The target is the subtilin biosynthesis sensor protein SpaK, from Eubacteriales.

Target sequence: MGYTTKNEIMDFRFADAEIFEIKGIRDKITFELGYVTILGQNSCNRDIREMGTNALTLDLMGVEETTLVKEGFKVFDADGNPKSSCEDEVIPQERYKEIYKELENSRIYDLTVENGNYIFYIDTEERTYTYTIKAKDDRETWERFMNKESM

Starting binder sequence: SEEEKKALEKVKEKLAADFKGMPPNIQEVKLTLSNTDSPILLMAFGLVVKTFSPEKQRIVKEKIEKVVAKDPEKYSKGAEIVIEYMNAQ

In silico complex, binder last:
């Protein structure tokens, strides 16, 4: 017995969620996530307070475009001046499977959604990735609610 | 001192203009925290993050904690200064 919602991604908070796995098949990208927060306004949440779940499947369906960027970074000198030291790297799609493996056990620190563009900001131990996915629908599937403190 | 306050404010202004209220990425946090010879930079970094929205401040704090946990000897000193100034009045 479980719960499913469609196009209600903004009723969850994915900040601090852990990525267990990312899979892409045809026009669907699936994230298997841990430690997702389920907000009080979520349509399945009867507790009217934030809850958690230890495992949640996020499906992005009808995927039209993807952009995966390994973020560059700046070095700041003692006077606070930024200096370019590493440029952003756009990951070609043939390398996505490799990067998905690198993103396992990484944390999403932010997720924004605009006009069908789902933008994941993901920290590994060393680098930050931005994964932008243009998709028609989102679907969230989980089995049970947990108190945030027990997670 | 007035000299230190002026230097701090100048560095703070430069960092604020670069960040534009968005959290630095994980590598930028690591590089900043490891630069313990630049205490004014570390202080300014904390003060700029203090101006972010509460959610963005939480994101930066979590990145700092994750970086420190992986190598406390390298990053704890810088993190202490940054966190102190994120909490400054």

All structures here are computed rather than measured, as is every verdict on whether a change strengthens, weakens or preserves binding.

## Positions 15 and 30

What happens if the binder changes leucine 15 to tyrosine and lysine 30 to aspartate?

Prediction: Binding is weaker than in the starting design. In helix 1, tyrosine lies against target Phe76, as leucine did. In helix 2, aspartate cannot keep lysine's salt bridge to target Glu126. Binder Lys14 also loses its hydrogen bonds, so the cost could come from either helix.

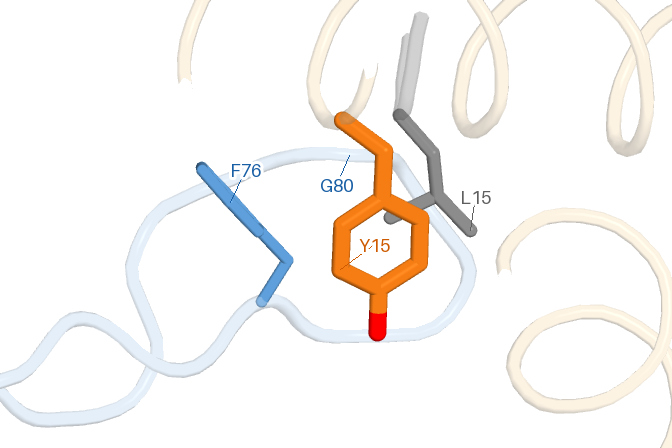
Leucine 15 to tyrosine, with the old side chain gray, the new one orange, and target Phe76 and Gly80 blue. Dashes in these pictures mark polar contacts in a single prediction; some don't hold up in repeat predictions, and the text doesn't count them.

## Positions 26 and 63

How does the binder fare with isoleucine 26 to valine and lysine 63 to glutamate?

Prediction: The pair is expected to hurt. Isoleucine, in helix 2, rests against target Asp123, Arg127 and Thr128, and its backbone hydrogen-bonds to Thr128. Valine touches only Tyr109 and Asp123. In helix 4, glutamate gains a backbone hydrogen bond to target Tyr109 but forfeits lysine's salt bridge to Asp123. Either loss could matter.

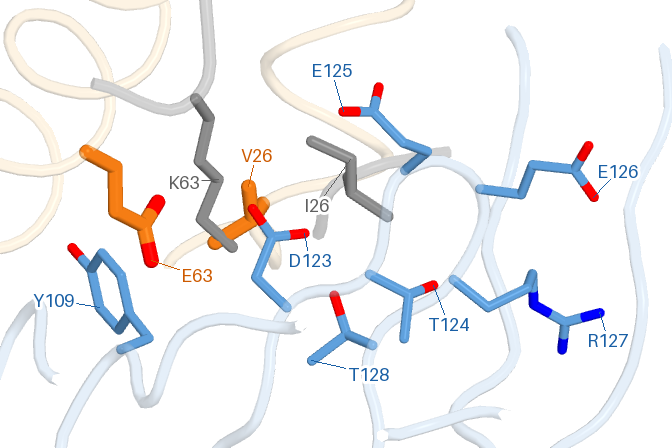
Isoleucine 26 to valine and lysine 63 to glutamate, with target Tyr109 and Asp123 through Thr128.

## Positions 26 and 70

What about isoleucine 26 to leucine together with lysine 70 to glutamate?

Prediction: Binding is much weaker. The binder settles differently, and leucine only grazes target Glu125 and Glu126. In helix 4, glutamate replaces a salt bridge to Glu125 with no lasting contact. Charge repulsion may contribute, but the two effects cannot be separated.

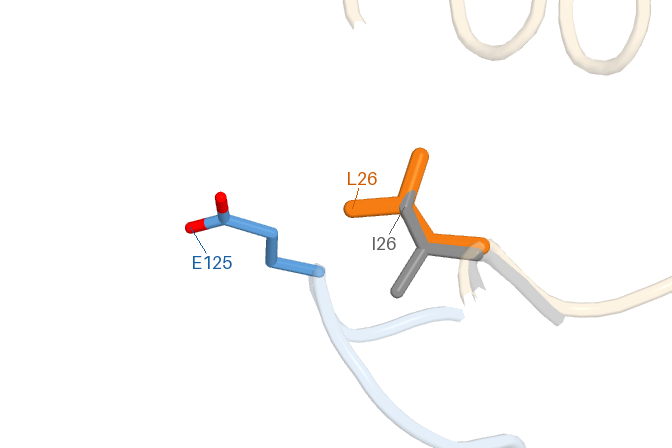
Isoleucine 26 to leucine near target Glu125, with the old binder laid onto the new pose.

## Position 27

Does changing glutamine 27 to glutamate, in helix 2, make a difference?

Prediction: It is expected to hurt. Glutamate keeps the contact with target Phe73 and adds Arg127, but brings a negative charge close to Glu126. That repulsion probably outweighs the added contact.

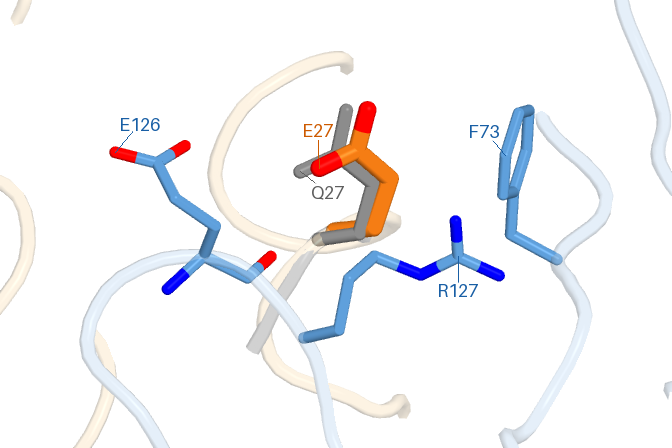
Glutamine 27 to glutamate, with target Phe73, Glu126 and Arg127.

## Position 15

What follows from leucine 15 to serine?

Prediction: Binding weakens sharply. Serine loses the contact with target Phe76, the binder repositions, and its Lys14 gives up hydrogen bonds to target Asp79 and Asn81. A hydrophobic side chain against the aromatic ring seems to steady helix 1.

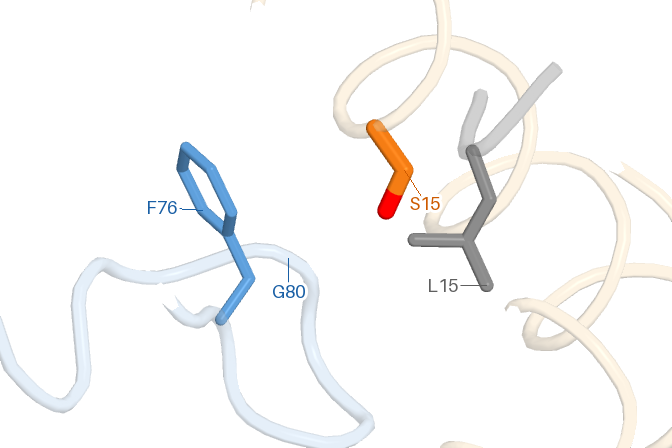
Leucine 15 to serine, with target Phe76 and Gly80.

## Position 63

How does lysine 63 to arginine compare with the starting design?

Prediction: The substitution is expected to help. Arginine keeps the salt bridge to target Asp123 and the contact with Tyr109, while fitting closer against Asp123 and adding a hydrogen bond to Tyr109. Its broad guanidinium group probably serves both partners better than lysine's single amine. This variant becomes the best design so far.

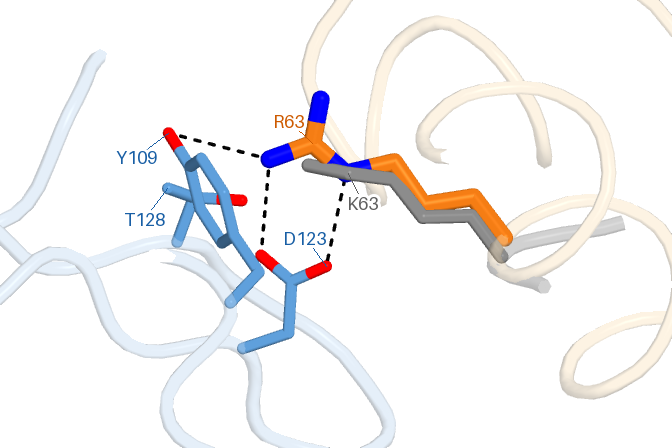
Lysine 63 to arginine, with target Tyr109, Asp123 and Thr128.

## Positions 14 and 26

With Arg63 in place, what comes of lysine 14 to leucine and isoleucine 26 to leucine?

Prediction: Binding is far weaker. In helix 1, Leu14 still touches target Gly80 but cannot make lysine's hydrogen bonds to Asn81 and the Asp79 backbone. Leu26 keeps the backbone bond to target Thr128 but trades Asp123 and Arg127 for Glu126. Binder Asp18 also loses its salt bridge to target Lys74, so the damage is widespread.

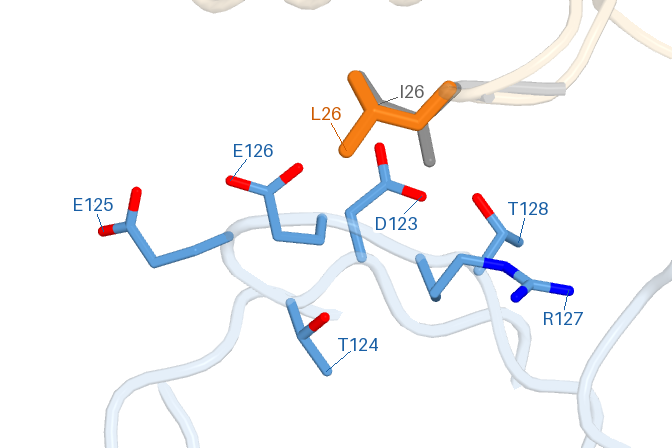
Isoleucine 26 to leucine, with target Asp123 through Thr128.

## Position 25

What does asparagine 25 to threonine do, in the loop before helix 2?

Prediction: It weakens binding. Both residues touch target Thr128, but only asparagine hydrogen-bonds to Glu71 and the Gly72 backbone. Threonine's shorter side chain likely cannot stand in for the amide.

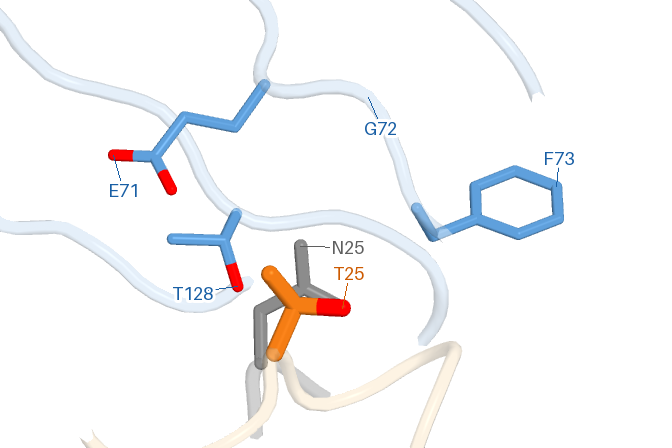
Asparagine 25 to threonine, with target Glu71, Gly72, Phe73 and Thr128.

## Positions 26 and 63

Suppose isoleucine 26 goes to lysine and arginine 63 to lysine: what then?

Prediction: Binding falls below that of the best design so far. Lys26 hydrogen-bonds to the backbone of target Thr124 but loses Arg127 and Thr128. Lys63 gives up the hydrogen bond to target Tyr109. Undoing the earlier gain at 63 could alone explain the result.

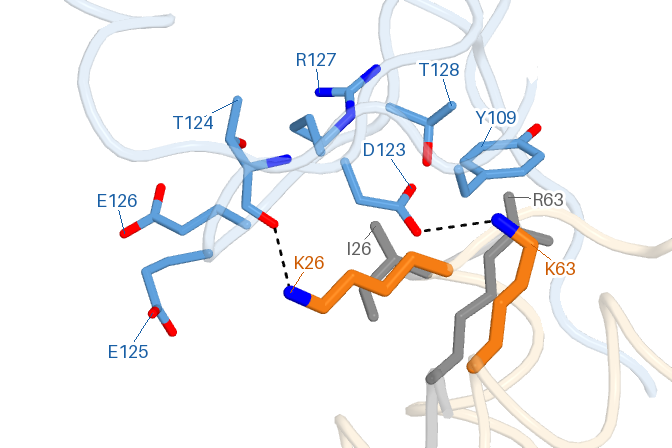
Isoleucine 26 to lysine and arginine 63 to lysine, with target Tyr109 and Asp123 through Thr128.

## Position 26

And isoleucine 26 to serine, on its own?

Prediction: This is expected to hurt. Serine hydrogen-bonds to target Asp123 but loses isoleucine's snug contacts and the backbone bond to Thr128. One new polar bond apparently does not repay those losses.

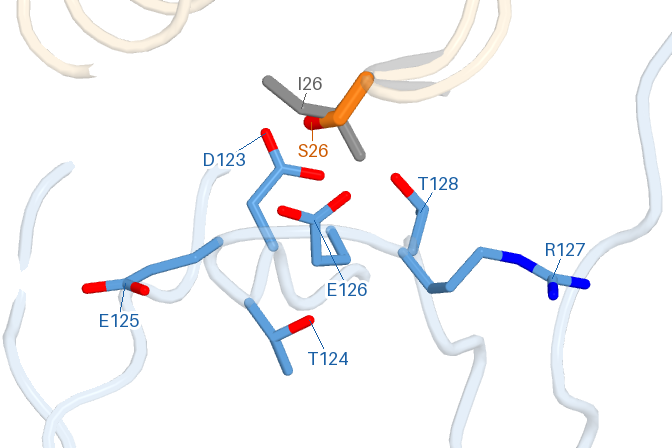
Isoleucine 26 to serine, with target Asp123 through Thr128.

## Positions 59 and 62

How does helix 4 take isoleucine 59 to phenylalanine and glutamate 62 to isoleucine?

Prediction: Binding is much weaker. Ile59 lay against target Tyr109, while Glu62 sat near the like-charged target Asp16. The variant has no reliably modelled placement on the target, so contacts cannot tell us which substitution is responsible.

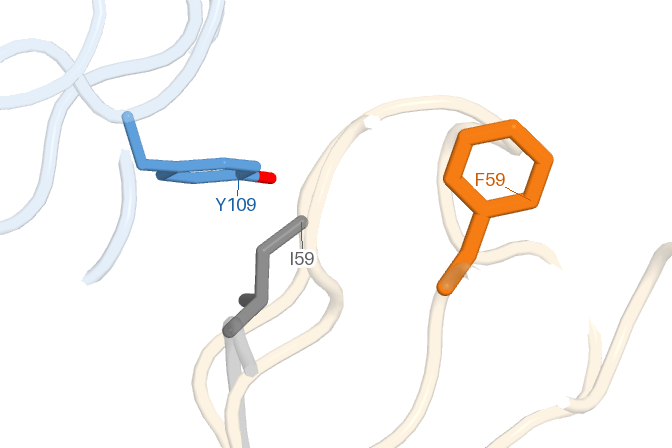
Isoleucine 59 to phenylalanine near target Tyr109, with the variant laid onto the earlier design's pose.

## Positions 22 and 31

What results from methionine 22 to arginine and leucine 31 to asparagine?

Prediction: Binding is stronger. Loop position 22 has no persistent target contact before or after. In helix 2, leucine lay against target Phe73, whereas asparagine just brushes Phe73, Lys74 and Val75. The contacts do not explain the gain, and neither substitution can claim it alone. Both join Arg63 in the best design so far.

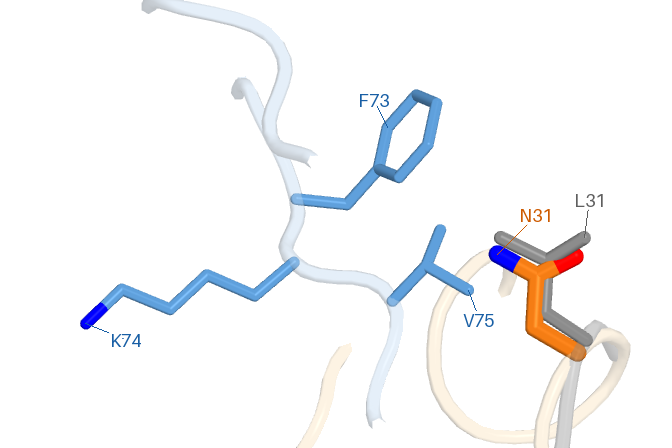
Leucine 31 to asparagine, with target Phe73, Lys74 and Val75.

## Position 15

Where does leucine 15 to alanine leave this design?

Prediction: A large loss of binding is expected. Alanine misses target Phe76 and scarcely meets Gly80, although binder Leu41 now touches Phe76. Alanine is nonpolar and suits helices, so the trouble, as with serine, is probably too little bulk.

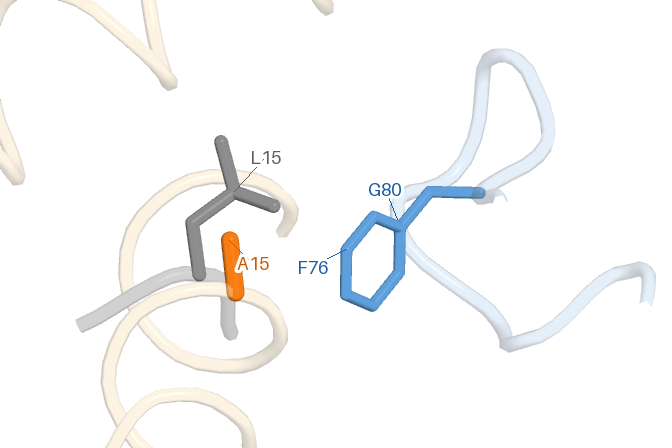
Leucine 15 to alanine, with target Phe76 and Gly80.

## Position 18

What is the effect of aspartate 18 to asparagine, in helix 1?

Prediction: Binding weakens. Asparagine still touches target Lys74 and Phe76, but the salt bridge to Lys74 becomes a hydrogen bond to its backbone, and the binder shifts. Since the two side chains are similar in shape, the charge likely matters.

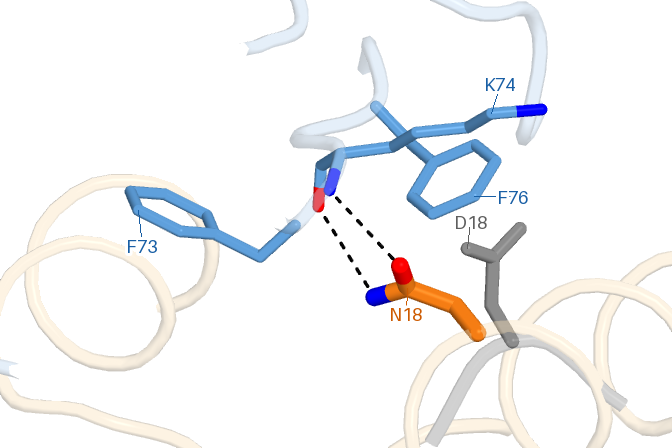
Aspartate 18 to asparagine near target Phe73, Lys74 and Phe76, with the old binder laid onto the new pose.

## Positions 11 and 25

How do valine 11 to leucine and asparagine 25 to tyrosine work out?

Prediction: Together they are expected to hurt badly. In helix 1, position 11 moves its contact from target Asp79 to Gly80. Tyrosine reaches target Phe73 but, like threonine, loses the hydrogen bonds to Glu71 and Gly72. Binder Ile26 also lets go of target Thr128, which may deepen the loss.

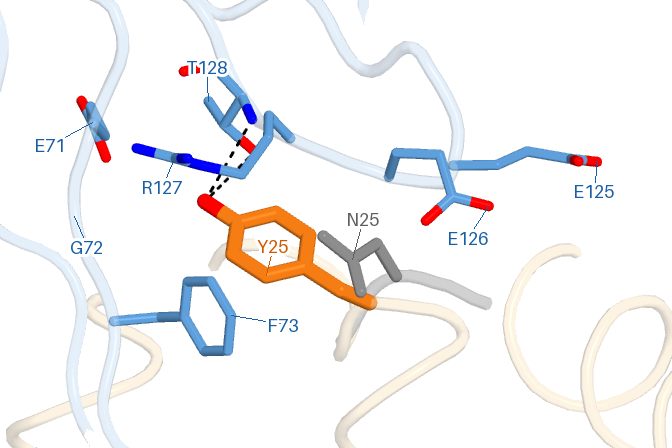
Asparagine 25 to tyrosine near target Glu71, Gly72, Phe73 and Thr128, with the old binder laid onto the new pose.

## Positions 14 and 59

What should we expect of lysine 14 to proline with isoleucine 59 to histidine?

Prediction: Binding is weaker. Proline keeps the contact with target Gly80, drops the hydrogen bonds to Asp79 and Asn81, and may strain helix 1. Histidine retains target Tyr109 and adds Asp110. Proline is the likelier cause, though it is not tested alone.

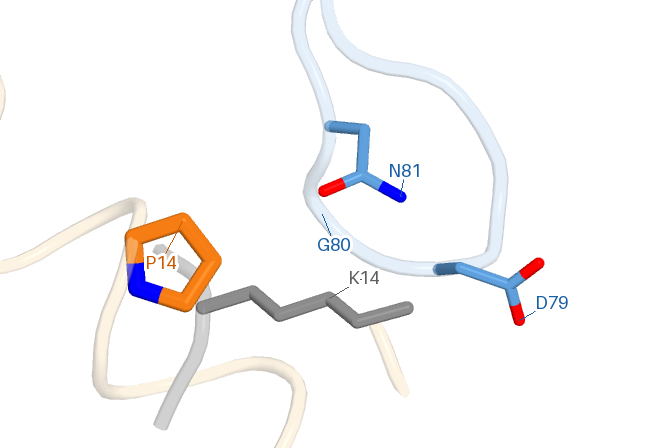
Lysine 14 to proline, with target Asp79, Gly80 and Asn81.

## Positions 14 and 28

What happens with lysine 14 to glutamine and glutamate 28 to tryptophan?

Prediction: Binding is about the same. Glutamine loses lysine's hydrogen bonds and only skims target Lys74. In helix 2, tryptophan trades a hydrogen bond to the Lys74 backbone for broad contact with target Phe73, Lys74 and Phe76. Binder Leu15 and Asp18 leave Phe76, while binder Lys20 and Arg22 form salt bridges to target Asp88. Gains and losses may cancel, and the variant is not kept.

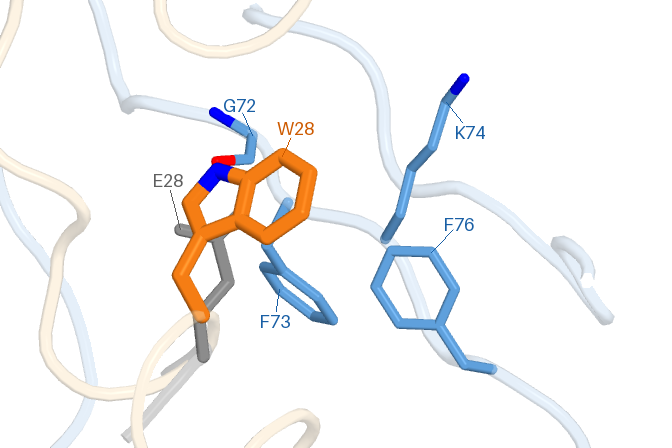
Glutamate 28 to tryptophan, with target Gly72, Phe73, Lys74 and Phe76.

## Position 70

What does lysine 70 to leucine change?

Prediction: It is expected to hurt. The salt bridge to target Glu125 disappears, leucine finds no stable partner, and the binder moves. Together with the glutamate variant, this suggests that position 70 needs a positive charge.

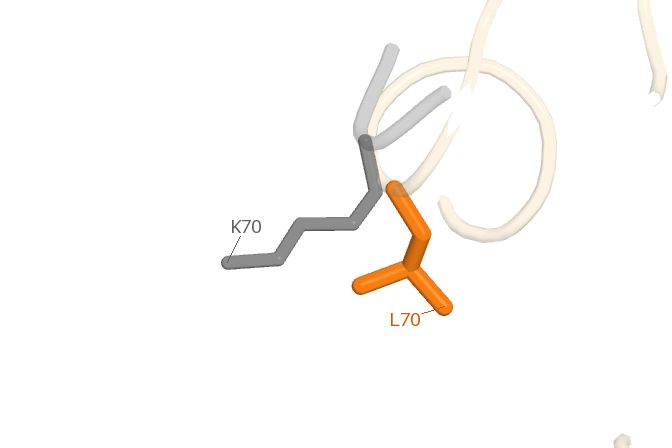
Lysine 70 to leucine, with the old binder laid onto the new pose and no target residue close enough to be drawn.

## What SpaK wants from a binder

The best design overall carries lysine 63 to arginine, methionine 22 to arginine and leucine 31 to asparagine. Its predicted binding is far stronger than the starting design's, and its interface is modelled with confidence.

Final sequence: SEEEKKALEKVKEKLAADFKGRPPNIQEVKNTLSNTDSPILLMAFGLVVKTFSPEKQRIVKERIEKVVAKDPEKYSKGAEIVIEYMNAQ

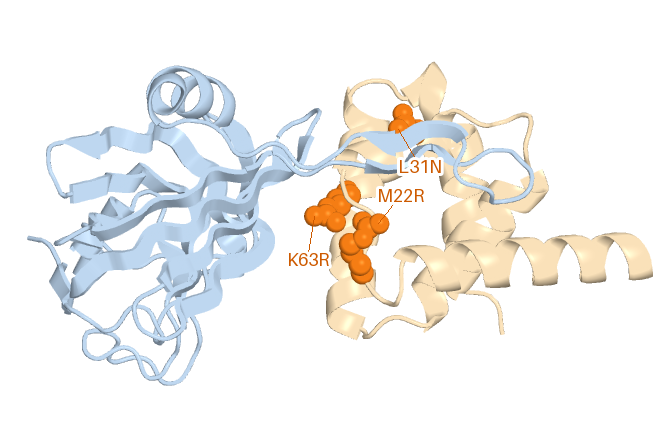
The final complex, with the target pale blue, the binder pale orange, and side chains that differ from the start as orange spheres.

The predictions favor hydrophobic bulk at two binder positions: leucine at 15, against target Phe76, and isoleucine at 26, against target Arg127 and Thr128. They also favor complementary charges, with binder Arg63 meeting target Asp123 and Tyr109, binder Lys70 meeting target Glu125, and binder Asp18 meeting target Lys74. Position 25 does best with an amide that bonds to target Glu71 and Gly72.

The evidence for the binder's Lys14, Lys30 and Ile59 is less direct, since each changes only alongside another residue. Binder Arg22 and Asn31 are favored as a pair, for reasons that remain unclear.

The predictions argue against small side chains at binder positions 15 and 26, against removing the charge at 18 or 70, and against placing acidic residues beside the target's Asp123, Glu125 and Glu126.